# Mutating a nanobody against 5-hydroxyisourate hydrolase

The target was 5-hydroxyisourate hydrolase, and the binder a nanobody. All structures and outcomes here were computed predictions, with nothing measured at the bench.

Target sequence: MASGMRSPITSHVLDAQRGQPAQGVRVELKRENPSTQSWDFVSTDTTNKDGRAVALLPPGSQVEPGLYVMRFYTQAYFTELDQKSFYPFVEVHFCVDQPSDHYHIPLLLSSHSYTTYRGS

Starting design: EVQLVESGGGLVQAGGSLRLSCAASGFTVSNYWIGWYRQAPGKQRVVVASIDKGGSTHYPDSVKGRFTISRDNAKNTVYLQMNSLKPEDTAVYYCAKQGEMRNLEFHWGQGTQVTVSS

Predicted starting complex, target first:
Amino acid sequence: MASGMRSPITSHVLDAQRGQPAQGVRVELKRENPSTQSWDFVSTDTTNKDGRAVALLPPGSQVEPGLYVMRFYTQAYFTELDQKSFYPFVEVHFCVDQPSDHYHIPLLLSSHSYTTYRGS
Amino acid sequence: EVQLVESGGGLVQAGGSLRLSCAASGFTVSNYWIGWYRQAPGKQRVVVASIDKGGSTHYPDSVKGRFTISRDNAKNTVYLQMNSLKPEDTAVYYCAKQGEMRNLEFHWGQGTQVTVSS
């Protein structure tokens, strides 16, 4: 259990076409620079065998408030499976207001659709 | 606890129809992405129909026009209407519910066998 020592930003990707975790999806995290409105690179990770990106930031680190985008390189994932994807990649934008909170970005992924949502 | 119980499978001749039911408990079907999957002998389990929270549906080309997913929120049940059945539709059919935000792994039913004779 990674309580108190987990990355403050994580993701979980499930392959809805096969009904199983999407292992090997590259994930890239950027933060908007509020002065320039450009996107600064923060980190990259790749989903593990459980479909999780758990190493985007150091465990226990604080998260700078601001506007973030997480890019999932989903076309490359489907290409490795000899499948076509309608999407070249998927980007999910989210806001960080509370530096001490944990932010989790779920992605239910197929070649023709994706779903993300805030919590239940 | 989350449960999904499939029913309605059986033996049918090619060209026939079947309606599968997925009775859900422990959650409200309209709040989640729900999919029907099938697994033929020696093959991977694959999605054949899905319905999202907003009611949008999707089908792979192999079944598009023949299969229809629907839900009855009053009965908390999801259906798969299968028309113009072909022998290659023979498989165990499963319904699946998306997981929660922190764990997206699906909850699966036990499956129901569909056999299409030529």

Residues are numbered sequentially along each chain, not by an antibody scheme.

The starting design laid its CDR3 across the target's strands, with binder Met101, Leu104 and Phe106 covering a patch that included target His12, Leu14, Pro106 and Leu108, along with Tyr117 from a loop. The binder's framework residues Tyr37, Val47 and Trp108 met the target's Ala16 to Gly19 stretch. Trp33 of CDR1 rested on target Ala16 and Leu108, and His58 of CDR2 on target His112.

Each mutant was built on, and compared with, the best design so far, called the template.

## 1. N103D

Binder Asn103, in CDR3, only brushed target His12 and Arg52. With aspartate there, the modelled interface deteriorated sharply, and the starting design remained the template. The mutant could not be placed reliably, and the asparagine's light contacts did not explain so large a loss.

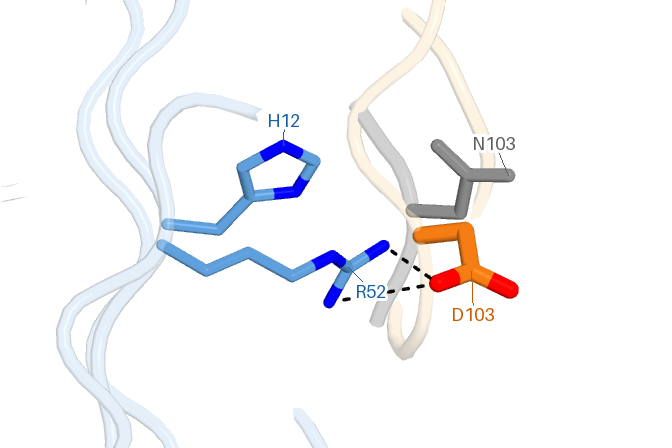
N103D beside target His12 and Arg52, with the old side chain gray, the new one orange and target residues blue. Each close-up shows one of several predicted models, with close polar atoms joined by dashes; the text counts only contacts that most of the models share.

## 2. M101E

Glutamate replaced binder Met101, which lay against target His104, Pro106 and Tyr117 to Gly119, its backbone hydrogen-bonded to that histidine. The modelled interface deteriorated, and no dependable pose emerged. In this version of CDR3, the methionine probably supplied packing that a charged side chain could not.

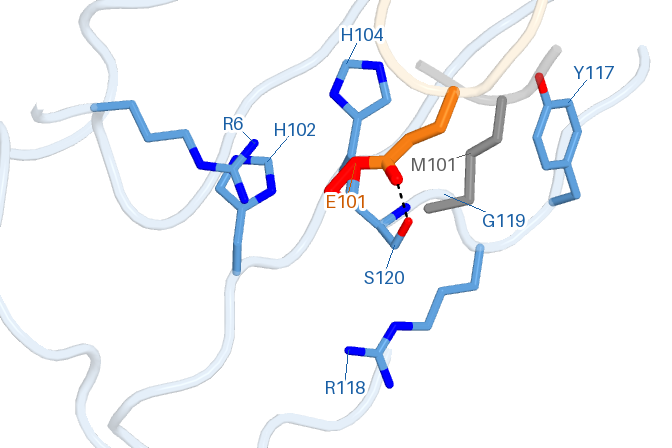
M101E with target His104, Tyr117, Arg118 and Gly119 among the residues drawn.

## 3. L104I

Binder Leu104 sat among target His12, Leu14, Pro106, Leu107 and Tyr117, with a backbone hydrogen bond to His12. On changing it to isoleucine, the modelled interface deteriorated severely, leaving the pose uncertain. Isoleucine is equally large but branches next to the backbone, so this largely nonpolar site seemed to select for shape.

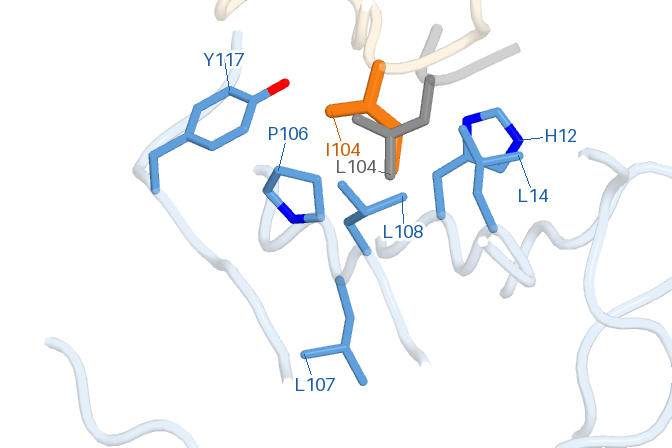
L104I amid target His12, Leu14, Pro106, Leu107, Leu108 and Tyr117.

## 4. Q98V and M101E

This mutant changed binder Gln98, which hydrogen-bonded to target Tyr117, together with Met101, which spanned target His104, Pro106 and Tyr117 to Gly119. The modelled interface improved, and the double mutant became the template.

Val98 packed against target Leu108, while Glu101 only grazed target Tyr117. The rest of CDR3 changed partners. Binder Glu100 settled on target Tyr117, and binder Asn103 hydrogen-bonded to target His104. Binder Arg102 left the like-charged target Arg6 and traded its bonds to target Arg52 and His102 for a backbone pairing with Ser120. Since M101E alone had hurt, Q98V made the difference, perhaps by giving the loop a nonpolar footing that favored this arrangement.

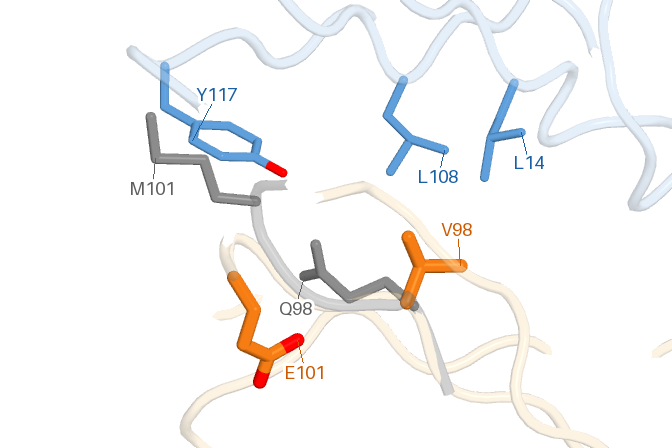
Q98V and M101E near target Leu14, Leu108 and Tyr117, with the old binder laid onto the new pose.

## 5. H58T and L104V

In the template, binder His58 leaned on target His112. Binder Leu104 now contacted target Leu14, Pro106, Leu107, Leu108 and Tyr117, its backbone bonded to the tyrosine. With threonine and valine in their places, the modelled interface deteriorated.

Thr58 scarcely reached target Ser113, and Val104 shifted to target His12 and Leu14. Binder Arg102 lost target Ser120 and came close to Arg6 again. Both smaller side chains gave up packing, so either could have been responsible.

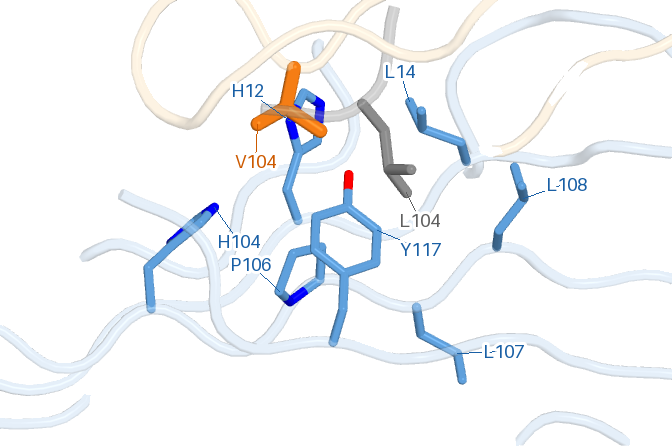
L104V with target His12, Leu14, Pro106, Tyr117 and their neighbors.

## 6. E100D

Binder Glu100, which lay against target Tyr117, was shortened to aspartate. The modelled interface deteriorated, and the mutation was dropped. Asp100 hardly met the tyrosine. As the charge was the same, lost reach was the likely cause, with the extra methylene of glutamate offering some surface to the ring.

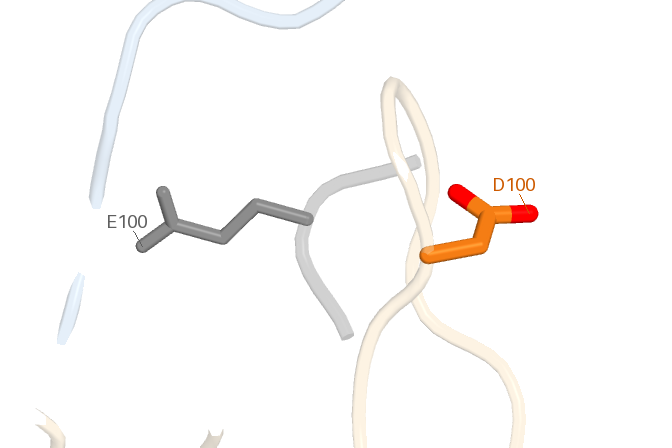
E100D with the old binder laid onto the new pose and no target residue close enough to be drawn.

## 7. E101N

Asparagine replaced binder Glu101, whose contact with target Tyr117 was marginal. The modelled interface was essentially unchanged, so the template kept glutamate. Asn101 found no lasting partner. Elsewhere, binder Asn103 gained a hydrogen bond to target Arg52, the backbone of binder Leu104 switched from target Tyr117 to His12, and binder Arg102 let go of target Ser120. These exchanges may have balanced out, with the side chain at 101 now contributing little directly.

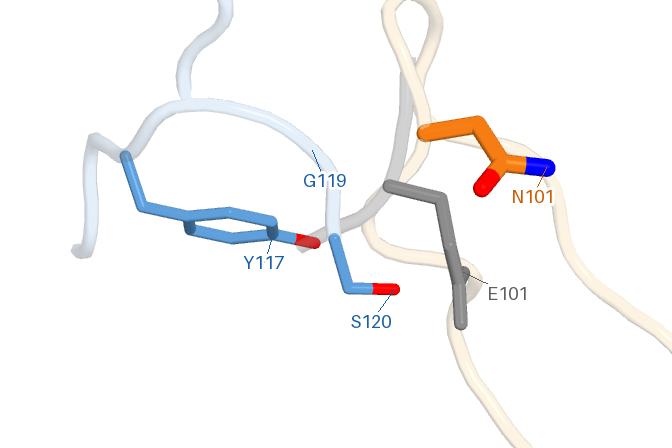
E101N near target Tyr117, Gly119 and Ser120.

## 8. L104G

Glycine took the place of binder Leu104, which was nestled among target Leu14, Pro106, Leu107, Leu108 and Tyr117. The modelled interface deteriorated greatly, and the binder had no well-defined position. Removing the side chain presumably emptied the hydrophobic site and made CDR3 more flexible as well.

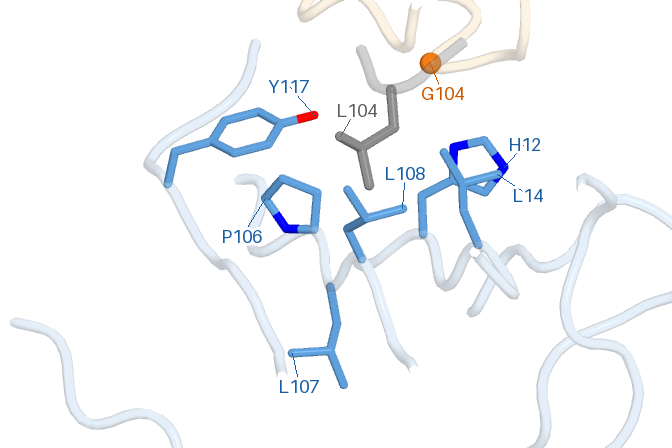
L104G facing target His12, Leu14, Pro106, Leu107, Leu108 and Tyr117.

## 9. L104Y and F106S

Here binder Leu104, in that same site, became tyrosine, while binder Phe106, lying over target Leu14, Gly19 and Gln20, became serine. The modelled interface deteriorated badly, with no trustworthy pose. Tyrosine may have been too bulky for its site and serine too small and polar to replace a ring, but their effects could not be separated.

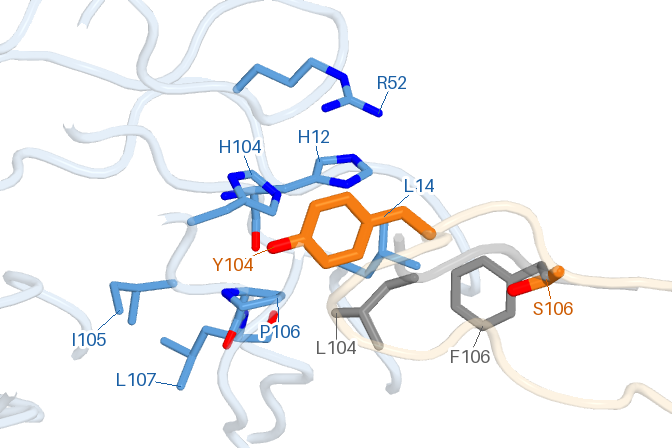
L104Y and F106S laid onto the earlier design's pose, with target residues including His12, Leu14, Pro106 and Leu107.

## 10. H58N

Binder His58, resting against target His112, was changed to asparagine. The modelled interface deteriorated. Asn58 only skimmed target His112 and Ser113, and CDR3 lost hydrogen bonds to target His104, Tyr117 and Ser120. An amide can mimic some of histidine's hydrogen bonding but has less surface, which suggested that the ring's packing was what mattered.

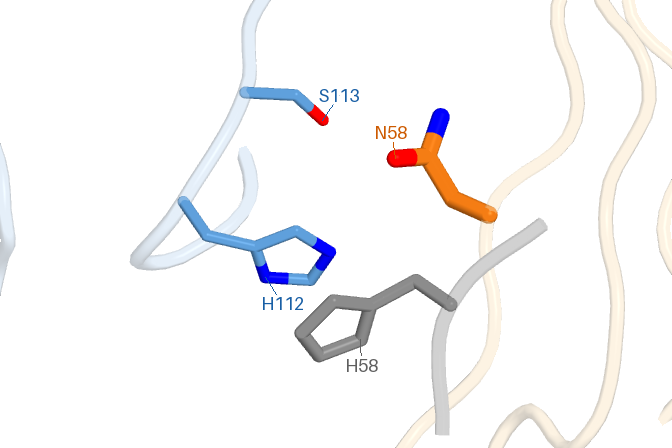
H58N beside target His112 and Ser113.

## 11. L104F and F106P

Phenylalanine replaced binder Leu104 in the site around target Pro106 and Tyr117, and proline replaced binder Phe106 over target Leu14, Gly19 and Gln20. A steep deterioration of the modelled interface followed, and the pose was too uncertain to read. The new ring may have crowded its site, or proline may have distorted the end of CDR3, or both.

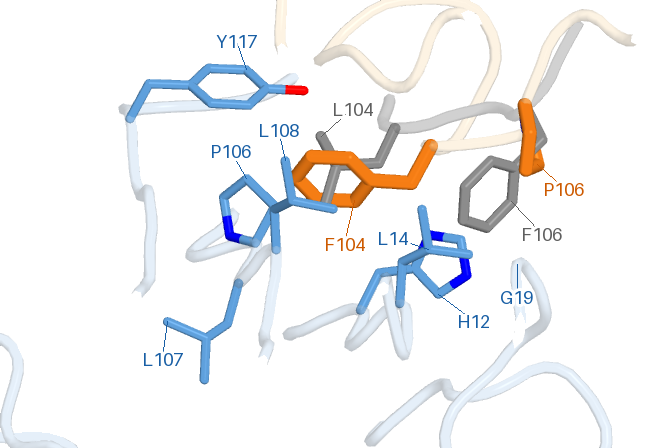
L104F and F106P with target Leu14, Gly19, Pro106, Tyr117 and nearby residues.

## 12. F106Y

This mutation added a hydroxyl to binder Phe106, the ring covering target Leu14, Gly19 and Gln20. The modelled interface deteriorated drastically. There was no reliable pose to inspect, but the ring's tip plausibly sat where a hydroxyl had neither room nor a hydrogen-bonding partner.

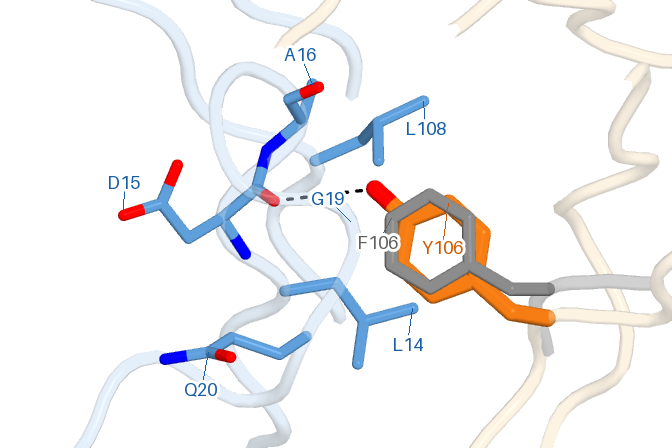
F106Y against target Leu14, Asp15, Ala16, Gly19, Gln20 and Leu108.

## 13. E100Y

Binder Glu100, in contact with target Tyr117, was exchanged for tyrosine. The modelled interface improved, and E100Y joined the template. Tyr100 kept the packing on target Tyr117 and added a backbone hydrogen bond to it. A broad aromatic side chain probably suited that ring better than a flexible acid did, consistent with the loss seen for the shorter aspartate.

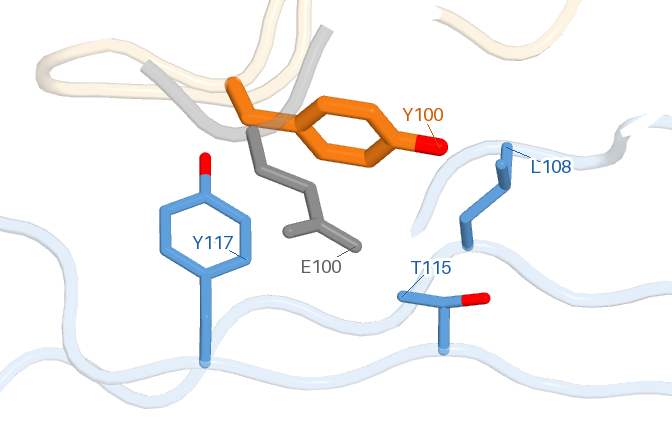
E100Y near target Leu108, Thr115 and Tyr117.

## 14. F106M

Methionine was substituted for binder Phe106, which still covered target Leu14, Gly19 and Gln20. In this mutant the modelled interface deteriorated. Met106 held on to target Leu14 and Gly19 but lost Gln20, and a new contact between binder Val98 and target Leu14 did not compensate. A slender, flexible chain apparently covered this surface less well than a flat ring.

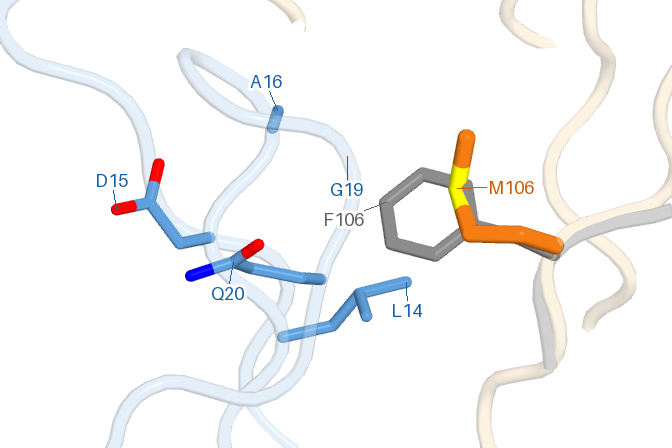
F106M over target Leu14, Asp15, Ala16, Gly19 and Gln20.

## 15. N103D

Binder Asn103, by now hydrogen-bonded to target Arg52 and His104, was changed to aspartate. The modelled interface improved, making this mutant the template.

Asp103 formed a salt bridge with target Arg52, packed against and hydrogen-bonded to target His12 and His104, and made a backbone hydrogen bond to target Tyr117. A carboxylate suits a corner lined with arginine and histidines. Yet the same mutation had been very costly in the starting design, so the intervening CDR3 mutations had probably positioned the loop to use the charge.

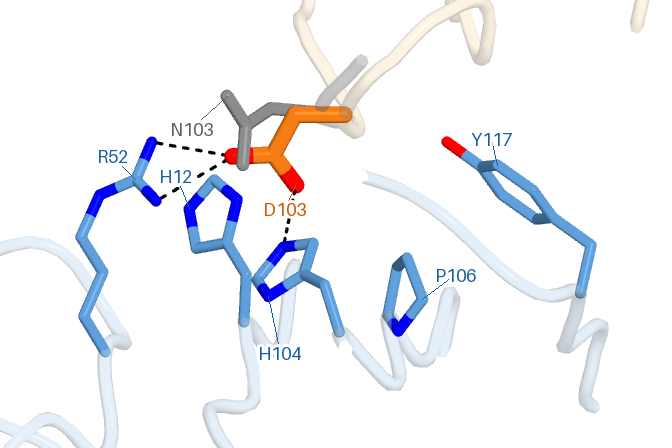
N103D among target His12, Arg52, His104, Pro106 and Tyr117.

## 16. H58F and L104G

Binder His58, on target His112, became phenylalanine, and binder Leu104, among target Leu14, Pro106 to Leu108 and Tyr117, became glycine. The modelled interface deteriorated heavily.

Phe58 preserved the contact with target His112, but Gly104 made only a backbone hydrogen bond to target His12. Binder Asp103 also lost its packing on target His104 and its bond to Tyr117. Glycine was the likelier cause, having done similar damage alone on an earlier template, although H58F was not isolated.

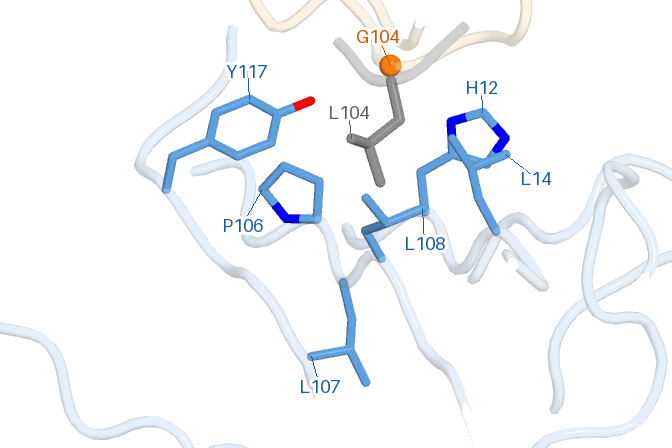
L104G with target His12, Leu14, Pro106, Leu107, Leu108 and Tyr117.

## 17. F106M

On the template carrying Asp103, methionine replaced binder Phe106, whose partners remained target Leu14, Gly19 and Gln20. The modelled interface deteriorated sharply. Met106 again kept target Leu14 and Gly19 while losing Gln20. Poorer coverage probably contributed, but the contacts did not explain why the penalty was larger on this template.

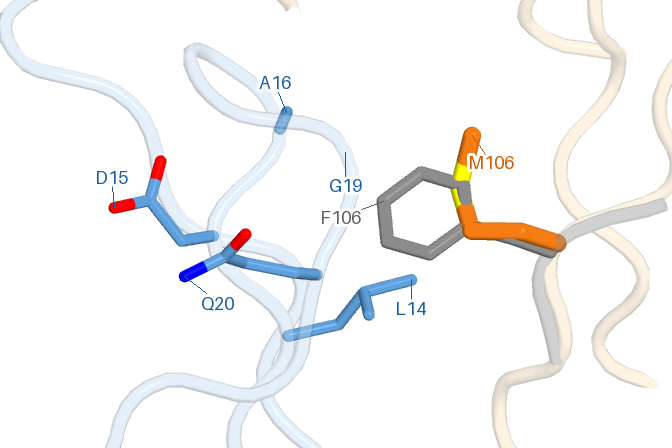
F106M alongside target Leu14, Asp15, Ala16, Gly19 and Gln20.

## 18. H58Y

Tyrosine replaced binder His58, which lay against target His112. The modelled interface held roughly steady, and the template kept histidine. Tyr58 retained that packing and added a hydrogen bond to target Gln17, with no clear net benefit. Either ring seemed able to provide the surface that asparagine had lacked.

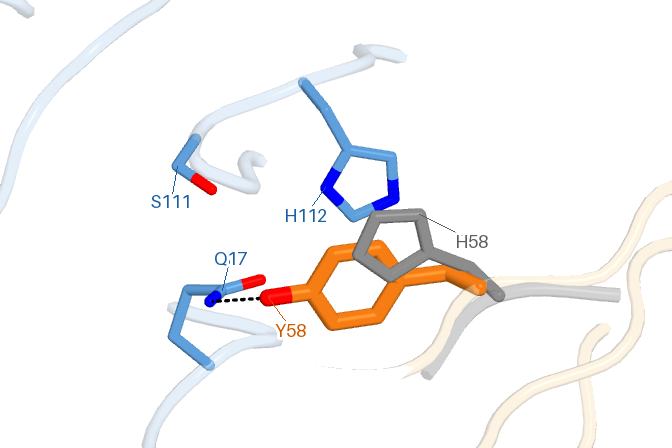
H58Y near target Gln17, Ser111 and His112.

## The resulting design

The best design overall was mutant 15, carrying Q98V, E100Y, M101E and N103D. Its modelled interface was confidently predicted and greatly improved over that of the starting design.

Final sequence: EVQLVESGGGLVQAGGSLRLSCAASGFTVSNYWIGWYRQAPGKQRVVVASIDKGGSTHYPDSVKGRFTISRDNAKNTVYLQMNSLKPEDTAVYYCAKVGYERDLEFHWGQGTQVTVSS

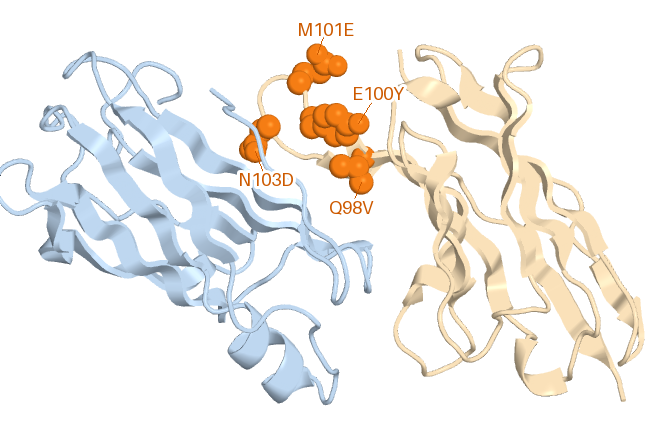
The whole final complex, with the target pale blue, the binder pale orange and the side chains that differ from the start as orange spheres.

## What this target wants from a binder

The predictions favored a close hydrophobic fit at binder positions 104 and 106. That meant leucine at 104, among target Leu14, Pro106, Leu107, Leu108 and Tyr117, and phenylalanine at 106, over target Leu14, Gly19 and Gln20. Every mutant that altered either fared worse, even with changes as conservative as L104I or F106Y.

Around that core, they favored valine at binder position 98 against target Leu108, tyrosine at 100 against target Tyr117, and a histidine or tyrosine ring at 58 against target His112. With CDR3 so arranged, position 101 accepted either glutamate or asparagine, and aspartate at 103 suited target His12, Arg52 and His104. Binder Trp33, Tyr37, Arg45, Val47 and Trp108 held the target's Ala16 to Gly19 stretch in the final model, but were never varied.

The predictions argued against resizing or rebranching the side chain at 104, replacing or hydroxylating the ring at 106, and using short polar side chains at 58 or 100. They also disfavored an acid at 101 or 103 as a lone change to the starting loop, so a charge was best judged together with the residues that positioned it.